# Mutating a minibinder against a Chloroflexota phosphoesterase

The target is a phosphoesterase from Chloroflexota, possibly a single domain of the protein.

Target sequence: MLPFPAQIGLIADTHLLRSRSLPDSLIDGLARCDLIFHAGDISRPWVLEYLTTLAPVYAVQGNSDDDGSGLMATLPLERLFRCGPHTIGLVHGHDPSGITRMTARVRAVDRMRGIVDWVVYGHSHRPVIELVDGLWMINPGSPTQPRWAPAATWGTLDVRDEVQARLIQV

Starting minibinder sequence: MSLEEEIKELKDEARKELFELFERQQELYNKIRRGEASEEEKKEYRKVRKKIRSALDKNWKERQRKIEEHAR

Folding the sequences together gives this model.
Amino acid sequence: MLPFPAQIGLIADTHLLRSRSLPDSLIDGLARCDLIFHAGDISRPWVLEYLTTLAPVYAVQGNSDDDGSGLMATLPLERLFRCGPHTIGLVHGHDPSGITRMTARVRAVDRMRGIVDWVVYGHSHRPVIELVDGLWMINPGSPTQPRWAPAATWGTLDVRDEVQARLIQV
Amino acid sequence: MSLEEEIKELKDEARKELFELFERQQELYNKIRRGEASEEEKKEYRKVRKKIRSALDKNWKERQRKIEEHAR
């Protein structure tokens, strides 16, 4: 059971292969959140360690996080949270078969349909908030590796009687 | 029974089963993170992770099958 009400910081796909730090605006924003969801592709254990100094962190394993027998491989593949009257799923959205980002979204998110009110996911690096057949979906994008997206982003869920989702440029 | 009612029943059943699995997963994962899990608890954690994926797949397949039945 998560705290309620809560402001949840959302990040995914941090992939810090060359950088040794997270952007300052992201750090400042996450430090104001009650807790942090990381939707996977964390790549480096130091990222989780650092985020934990800002707020409680809940993470899932992404496709780049399977380091064999290490701590990254022990991450849950999907998680479900209750926050007051709301249910929130957390999943990366990858498929071991290498299916495209469209197909992965359908499989990962659609499996949570009928079970949660909101699903937070990653993998495609594409920031989006959408309602599809009664399921709210948010991908916060990537704060460090936007790839095909127009900007580096992160997101929030402000969970009260209603849920308000936001996408934020880094 | 309408498609909406059939999907609601699947939702209710899936939520009960999955909530129990997710609660157990979180308990076990927290023990593993803290270095407090027994070898049996680590084995159970791996099984619970697989059970969650299987249950999600099963419920998704059942939902798709009912949708196809109503489209006929």

All structures and binding effects described here are computed predictions, not experimental measurements.

## p.Glu23Asp

The binder mutation p.Glu23Asp is predicted to be tolerated. Glu23, in the first helix, has no stable contact with the target, whereas the shorter Asp23 forms a salt bridge with target Arg82. The new charge pair brings no evident benefit, so the starting design remains the reference, the best design so far.

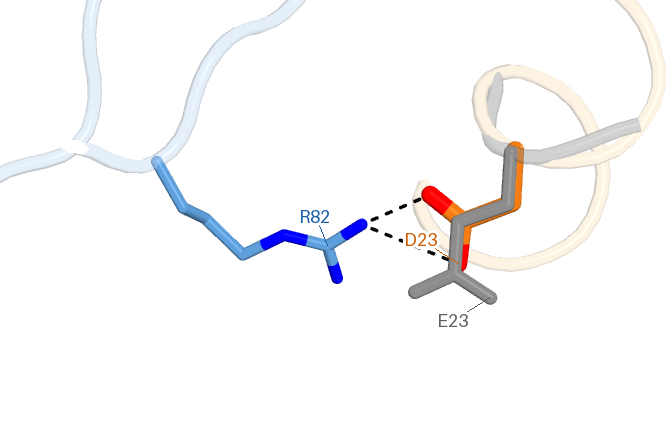
Close-up of p.Glu23Asp and target Arg82, with the old side chain in gray, the new one in orange and target residues in blue. These views use one predicted model apiece and draw its polar contacts as dashes; the text goes by what most predictions agree on, which may be fewer bonds.

## p.Phe19Ala

Predicted affinity is lower with p.Phe19Ala. In the first helix, Phe19 rests against Leu80 and Arg82 on a target strand, and alanine keeps neither contact. Binder Arg15 also loses its hydrogen bond to the target's Ile115 backbone. The ring probably fills space that a methyl group cannot, and Phe19 stays.

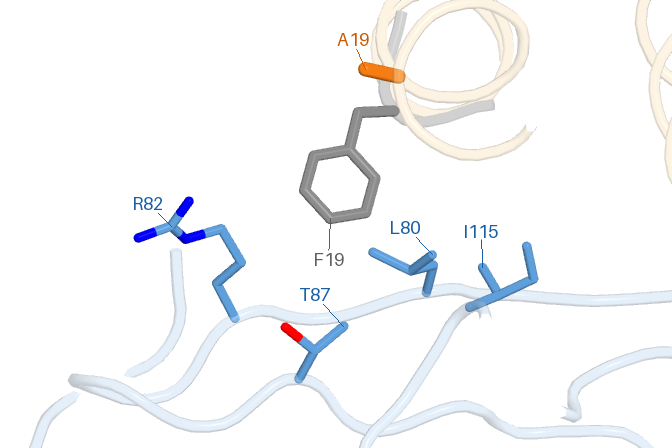
Position 19 in p.Phe19Ala, with target Leu80, Arg82, Thr87 and Ile115.

## p.Lys11Arg

The mutation p.Lys11Arg is expected to enhance affinity. Both lysine and arginine lie against Gly114 in a target loop, so the contacts do not explain the gain. Arginine keeps the positive charge, and its broad, flat end may cover this bare stretch of backbone better. This variant becomes the reference.

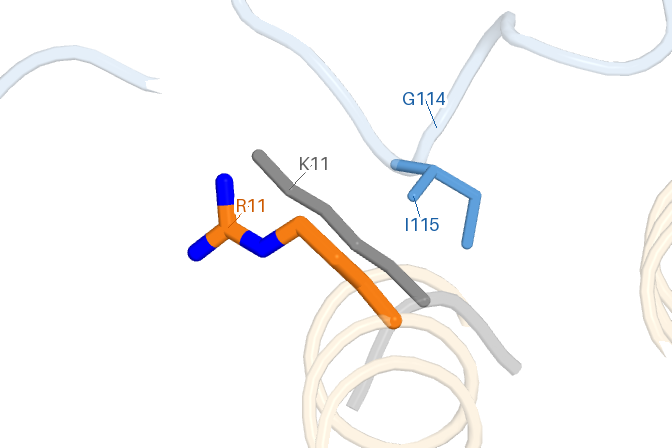
The p.Lys11Arg mutation beside target Gly114 and Ile115.

## p.Leu18Trp and p.Gln26Val

A variant combining p.Leu18Trp and p.Gln26Val is far less likely to bind, by the model. In the reference, Leu18 makes hydrophobic contact with target Ile115, while Gln26 only grazes target Tyr58, Arg79 and Phe81. The variant cannot be placed reliably on the target, so its contacts are unknown. Tryptophan may be too bulky, or valine may weaken the first helix. Neither is kept.

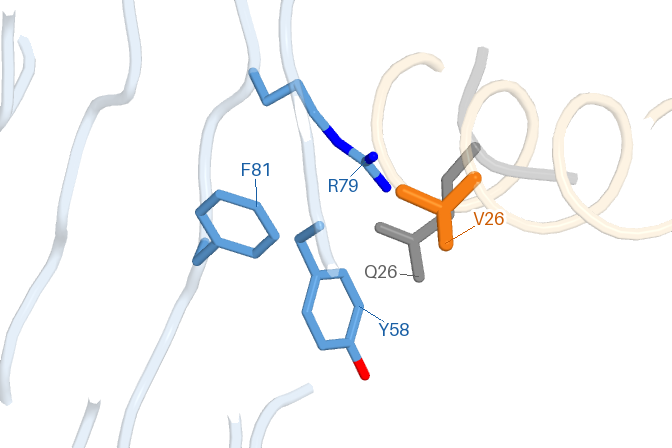
The p.Gln26Val mutation with target Tyr58, Arg79 and Phe81.

## p.Leu56Ile

With p.Leu56Ile, in the second helix, predicted affinity is essentially unchanged. Isoleucine retains leucine's contacts with target Glu78 and Arg111 and adds one with Ile115, although binder Arg15 stops resting against that residue. Either hydrophobic isomer seems to fill the space adequately, and the reference keeps Leu56.

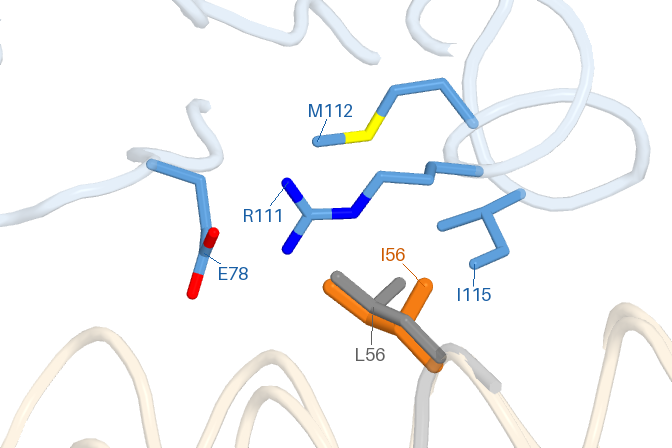
Position 56 in p.Leu56Ile, among target Glu78, Arg111, Met112 and Ile115.

## p.Phe22Asn and p.Asn59His

Together, p.Phe22Asn and p.Asn59His are predicted to be advantageous. Phe22 lies across target Glu78, Arg79 and Leu80. Asn22 touches only Leu80 but hydrogen-bonds to its backbone, an interaction well suited to an amide beside a strand. In the second helix, His59 settles against target Gly114 and Ile115, where Asn59 only brushed the loop. Binder Phe19 also gains contact with target Phe81.

Either mutation, or both, could account for the gain. They join Arg11 in the new reference.

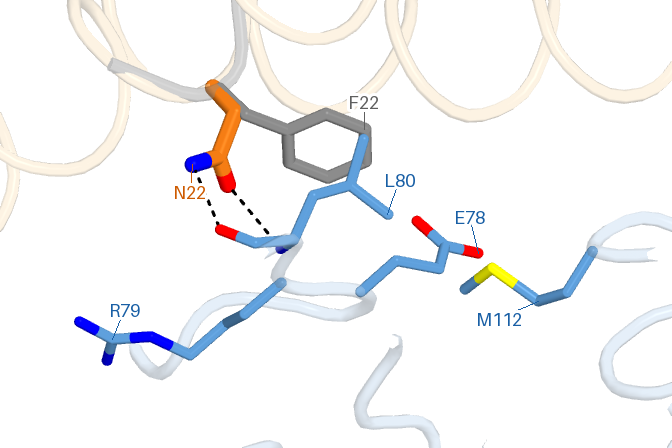
The p.Phe22Asn mutation with target Glu78, Arg79, Leu80 and Met112.

## p.Arg15Met and p.Phe19His

The pair p.Arg15Met and p.Phe19His is expected to reduce affinity sharply. Met15 still touches target Ile115 but loses arginine's hydrogen bond to its backbone. His19 holds none of phenylalanine's contacts with target Leu80, Phe81, Arg82 and Thr87. That loss echoes the alanine variant and plausibly contributes, though the two mutations cannot be separated here. Both are dropped.

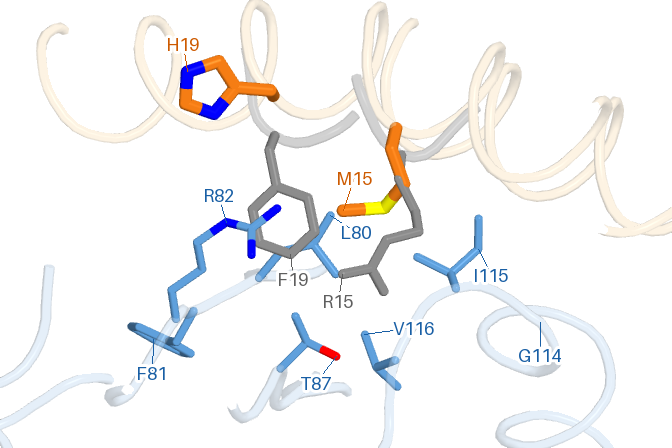
The p.Arg15Met and p.Phe19His mutations with target Leu80 to Arg82, Thr87 and Gly114 to Val116.

## p.Asp57Pro

The model predicts p.Asp57Pro to be damaging. Asp57 forms a salt bridge with target Arg111, which proline scarcely reaches. Proline also lacks the backbone NH that a helix needs, and nearby binder residues His59 and Trp60 lose contacts with target Gly114 and Arg111, respectively. Both the lost charge and a distorted second helix may matter, so Asp57 stays.

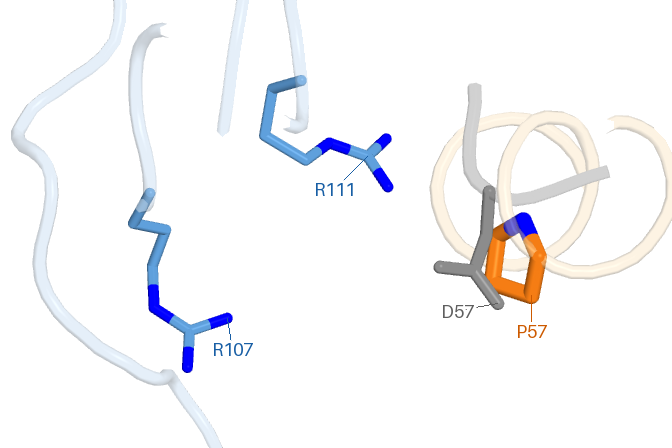
Position 57 in p.Asp57Pro, near target Arg107 and Arg111.

## p.Arg49Tyr

Introducing p.Arg49Tyr makes the design less likely to bind, by the model. From the second helix, Arg49 hydrogen-bonds to the backbone of target Ala73 and Leu75 and leans on Pro76. Tyrosine replaces all this with contact to Leu77. Arginine's several hydrogen-bond donors probably suit the carbonyls exposed where this target helix ends, and it is retained.

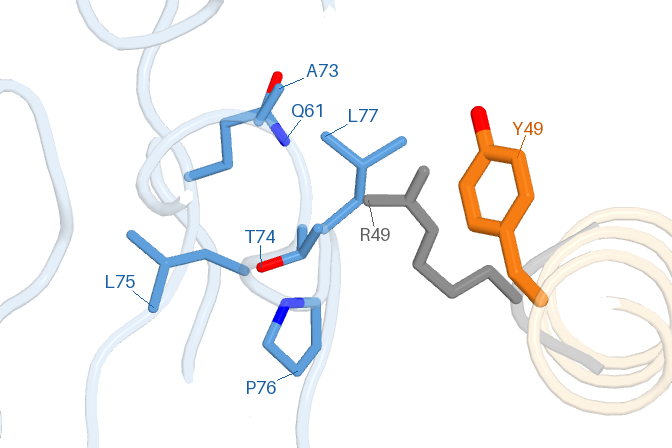
The p.Arg49Tyr mutation with target Gln61 and Ala73 to Leu77.

## p.Arg15Phe

For p.Arg15Phe, predicted affinity is lower. Phenylalanine removes a positive charge near target Arg82 and touches Arg82, Thr87 and Ile115, but gives up the hydrogen bond to the Ile115 backbone. Meanwhile, binder Phe19 loses contact with target Leu80, Phe81 and Thr87. The new ring may be displacing its neighbor one helical turn away. The reference keeps Arg15.

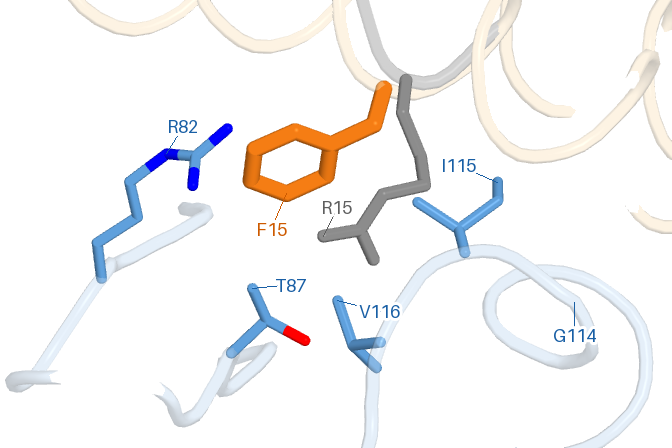
Position 15 in p.Arg15Phe, with target Arg82, Thr87 and Gly114 to Val116.

## p.Ala14Tyr

The mutation p.Ala14Tyr leaves predicted affinity about level. Alanine and tyrosine both make only glancing contact with target Ile115. This first-helix position appears to lie at the rim, where extra bulk finds little to hold, and the mutation is not adopted.

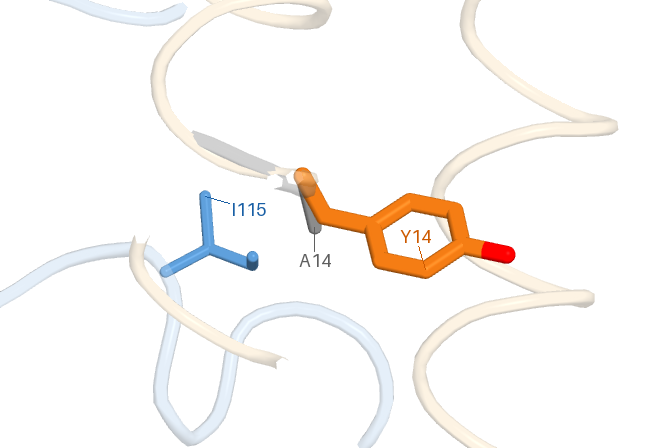
The p.Ala14Tyr mutation near target Ile115.

## p.Arg15Asn and p.Gln26Asn

Combining p.Arg15Asn with p.Gln26Asn is predicted to be tolerated. Asn15 loses the hydrogen bond to target Ile115 and hardly engages the surface, while Asn26 turns a marginal contact with target Arg79 into a hydrogen bond. Binder Arg11 gains a hydrogen bond to target Thr87 and a salt bridge with Asp117. These gains may offset the loss, suggesting that Arg15 is replaceable in some settings. The reference is unchanged.

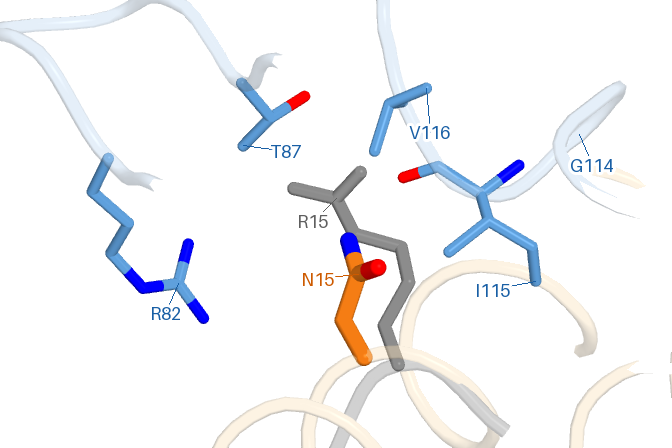
The p.Arg15Asn mutation with target Arg82, Thr87 and Gly114 to Val116.

## p.Arg53Thr

No appreciable change in affinity is expected from p.Arg53Thr. Arg53, in the second helix, touches target Leu77 and forms a salt bridge with Glu78. Threonine instead hydrogen-bonds to Glu78, so a neutral polar partner seems sufficient for this carboxylate. With no gain, Arg53 stays.

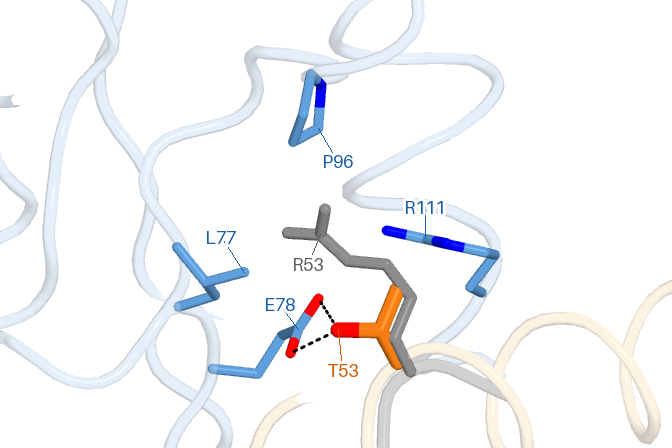
Position 53 in p.Arg53Thr, with target Leu77, Glu78, Pro96 and Arg111.

## p.Phe19Tyr and p.Trp60Gln

A variant carrying p.Phe19Tyr and p.Trp60Gln is about as likely to bind as the reference, by the model. Tyr19 loses target Leu80 but stays against Phe81, Arg82 and Thr87, adding a hydrogen bond to Thr87. Gln60 trades tryptophan's contact with target Arg111 for a hydrogen bond to the Arg113 backbone. Unlike alanine or histidine, tyrosine keeps position 19 engaged, probably through its six-membered ring. Neither mutation is carried forward.

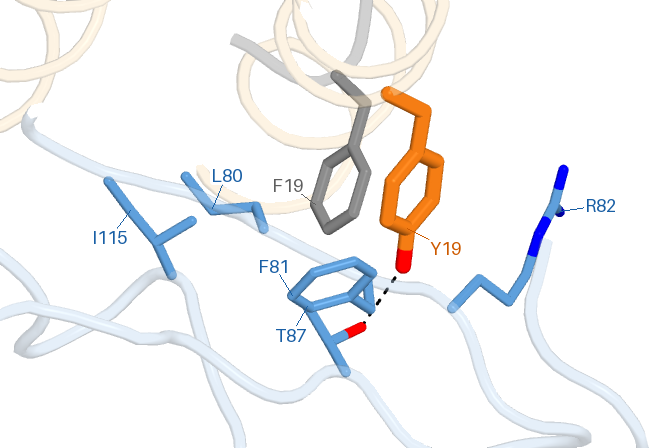
The p.Phe19Tyr mutation with target Leu80 to Arg82, Thr87 and Ile115.

## p.Asn22Tyr and p.Arg53Tyr

The combination of p.Asn22Tyr and p.Arg53Tyr is predicted to be severely damaging. Tyr22 spreads over target Glu78, Arg79 and Leu80, as the original phenylalanine did, and gives up the backbone hydrogen bond. Tyr53 leaves target Leu77 and Glu78 for Arg111, so unlike arginine or threonine, it offers Glu78 no polar partner. Either loss could contribute, and both mutations are discarded.

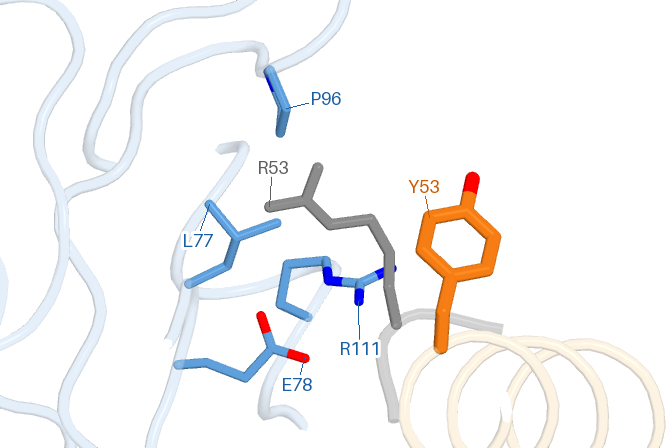
The p.Arg53Tyr mutation with target Leu77, Glu78, Pro96 and Arg111.

## p.Leu18Phe and p.Leu56Val

Predicted affinity is much lower with p.Leu18Phe and p.Leu56Val. Phe18 still meets target Ile115, but the shorter Val56 keeps only Arg111, losing Glu78 and Met112. Binder His59 also comes away from target Gly114 and Ile115. Valine may underfill a space that isoleucine can occupy, or the larger residue at 18 may push the loop away. Both leucines remain.

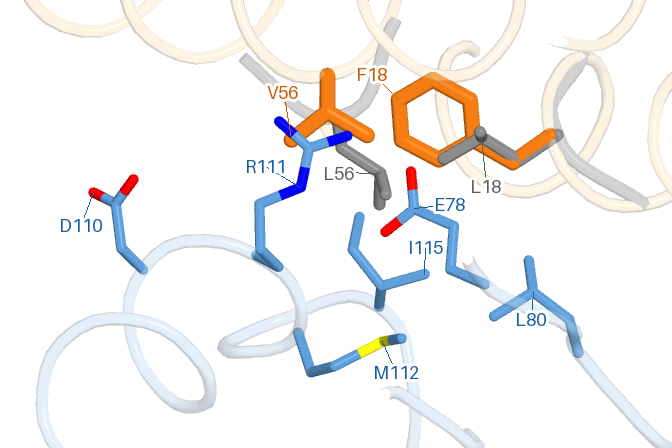
The p.Leu18Phe and p.Leu56Val mutations with target Glu78, Leu80, Asp110 to Met112 and Ile115.

## p.Arg15Val and p.Arg49His

Pairing p.Arg15Val with p.Arg49His is expected to reduce affinity greatly. Val15 only skims target Arg82 and Ile115. His49 stays against target Pro76 but, like tyrosine, makes neither backbone hydrogen bond to Ala73 or Leu75. Binder Gln25 also loses its bond to the target's Glu78 backbone. Weakening both helices' attachments at once may explain the size of the effect, and neither mutation is kept.

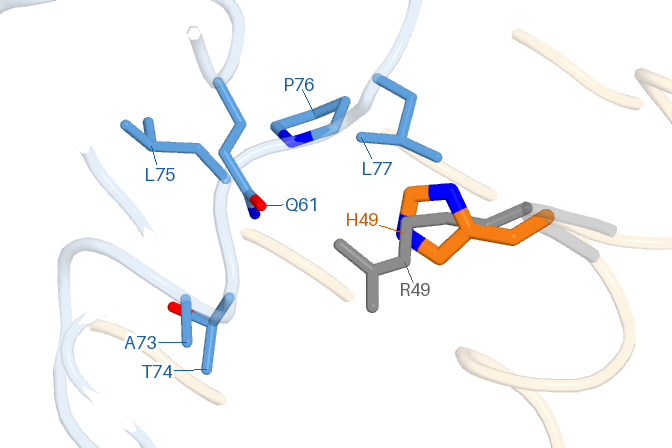
The p.Arg49His mutation with target Gln61 and Ala73 to Leu77.

## p.Tyr29His

The mutation p.Tyr29His is predicted to be tolerated. In the first helix, histidine preserves tyrosine's contacts with target Thr74, Leu75 and Pro76 and adds a hydrogen bond to the Thr74 backbone. Either ring seems able to cover this patch, and the reference keeps Tyr29.

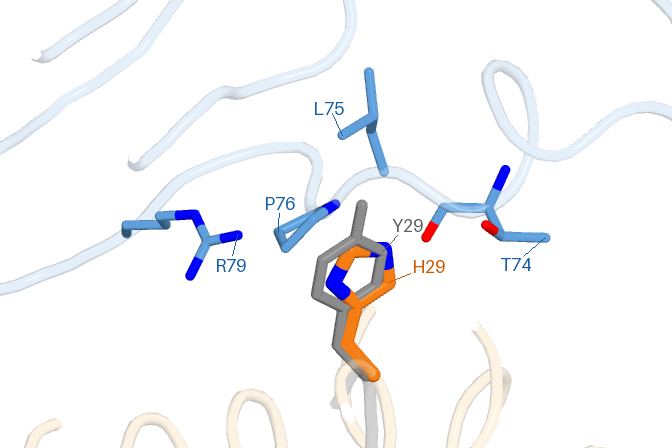
Position 29 in p.Tyr29His, with target Thr74, Leu75, Pro76 and Arg79.

## The resulting design

The best design carries p.Lys11Arg, p.Phe22Asn and p.Asn59His. Its interface is modelled with confidence, and it is predicted to be more likely to bind than the starting design.

Final sequence: MSLEEEIKELRDEARKELFELNERQQELYNKIRRGEASEEEKKEYRKVRKKIRSALDKHWKERQRKIEEHAR

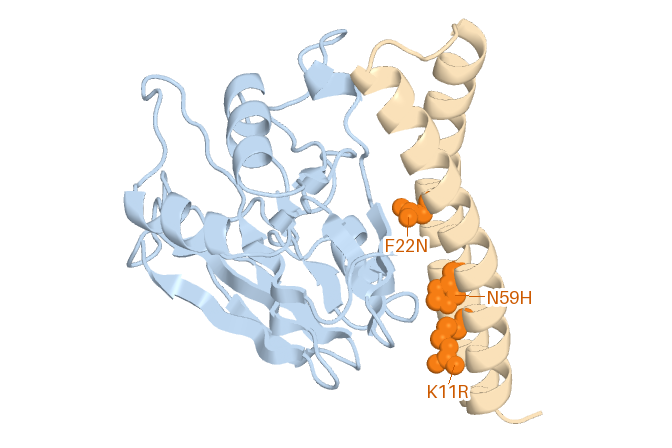
The whole final complex, with the target in pale blue, the binder in pale orange and side chains that differ from the start as orange spheres.

## What this target wants from a binder

The predictions favor two helices that combine close hydrophobic contact with hydrogen bonds to exposed target backbone. The clearest preferences are phenylalanine, or perhaps tyrosine, at binder position 19 against the target's Leu80 to Arg82 strand, and arginine at 49 for the Ala73 and Leu75 backbone. Arg11 is preferred to lysine beside target Gly114. Asn22 and His59 are favored as a pair, meeting the Leu80 backbone and the Gly114–Ile115 loop, respectively.

Binder position 56 takes leucine or isoleucine, and leucine is the safest choice at 18. Position 53 accepts a charged or neutral polar partner for target Glu78, while Asp57 pairs with target Arg111. Positions 14, 23 and 29 accept the substitutions tried, but an added salt bridge or hydrogen bond does not by itself raise predicted affinity.

The predictions argue against alanine at 19, phenylalanine at 15, tyrosine at 49 and proline at 57. They also caution against larger rings at 18, histidine at 19 or 49, methionine or valine at 15, tyrosine at 22 or 53, and valine at 26 or 56, although these appear only in double mutants, where individual blame remains uncertain.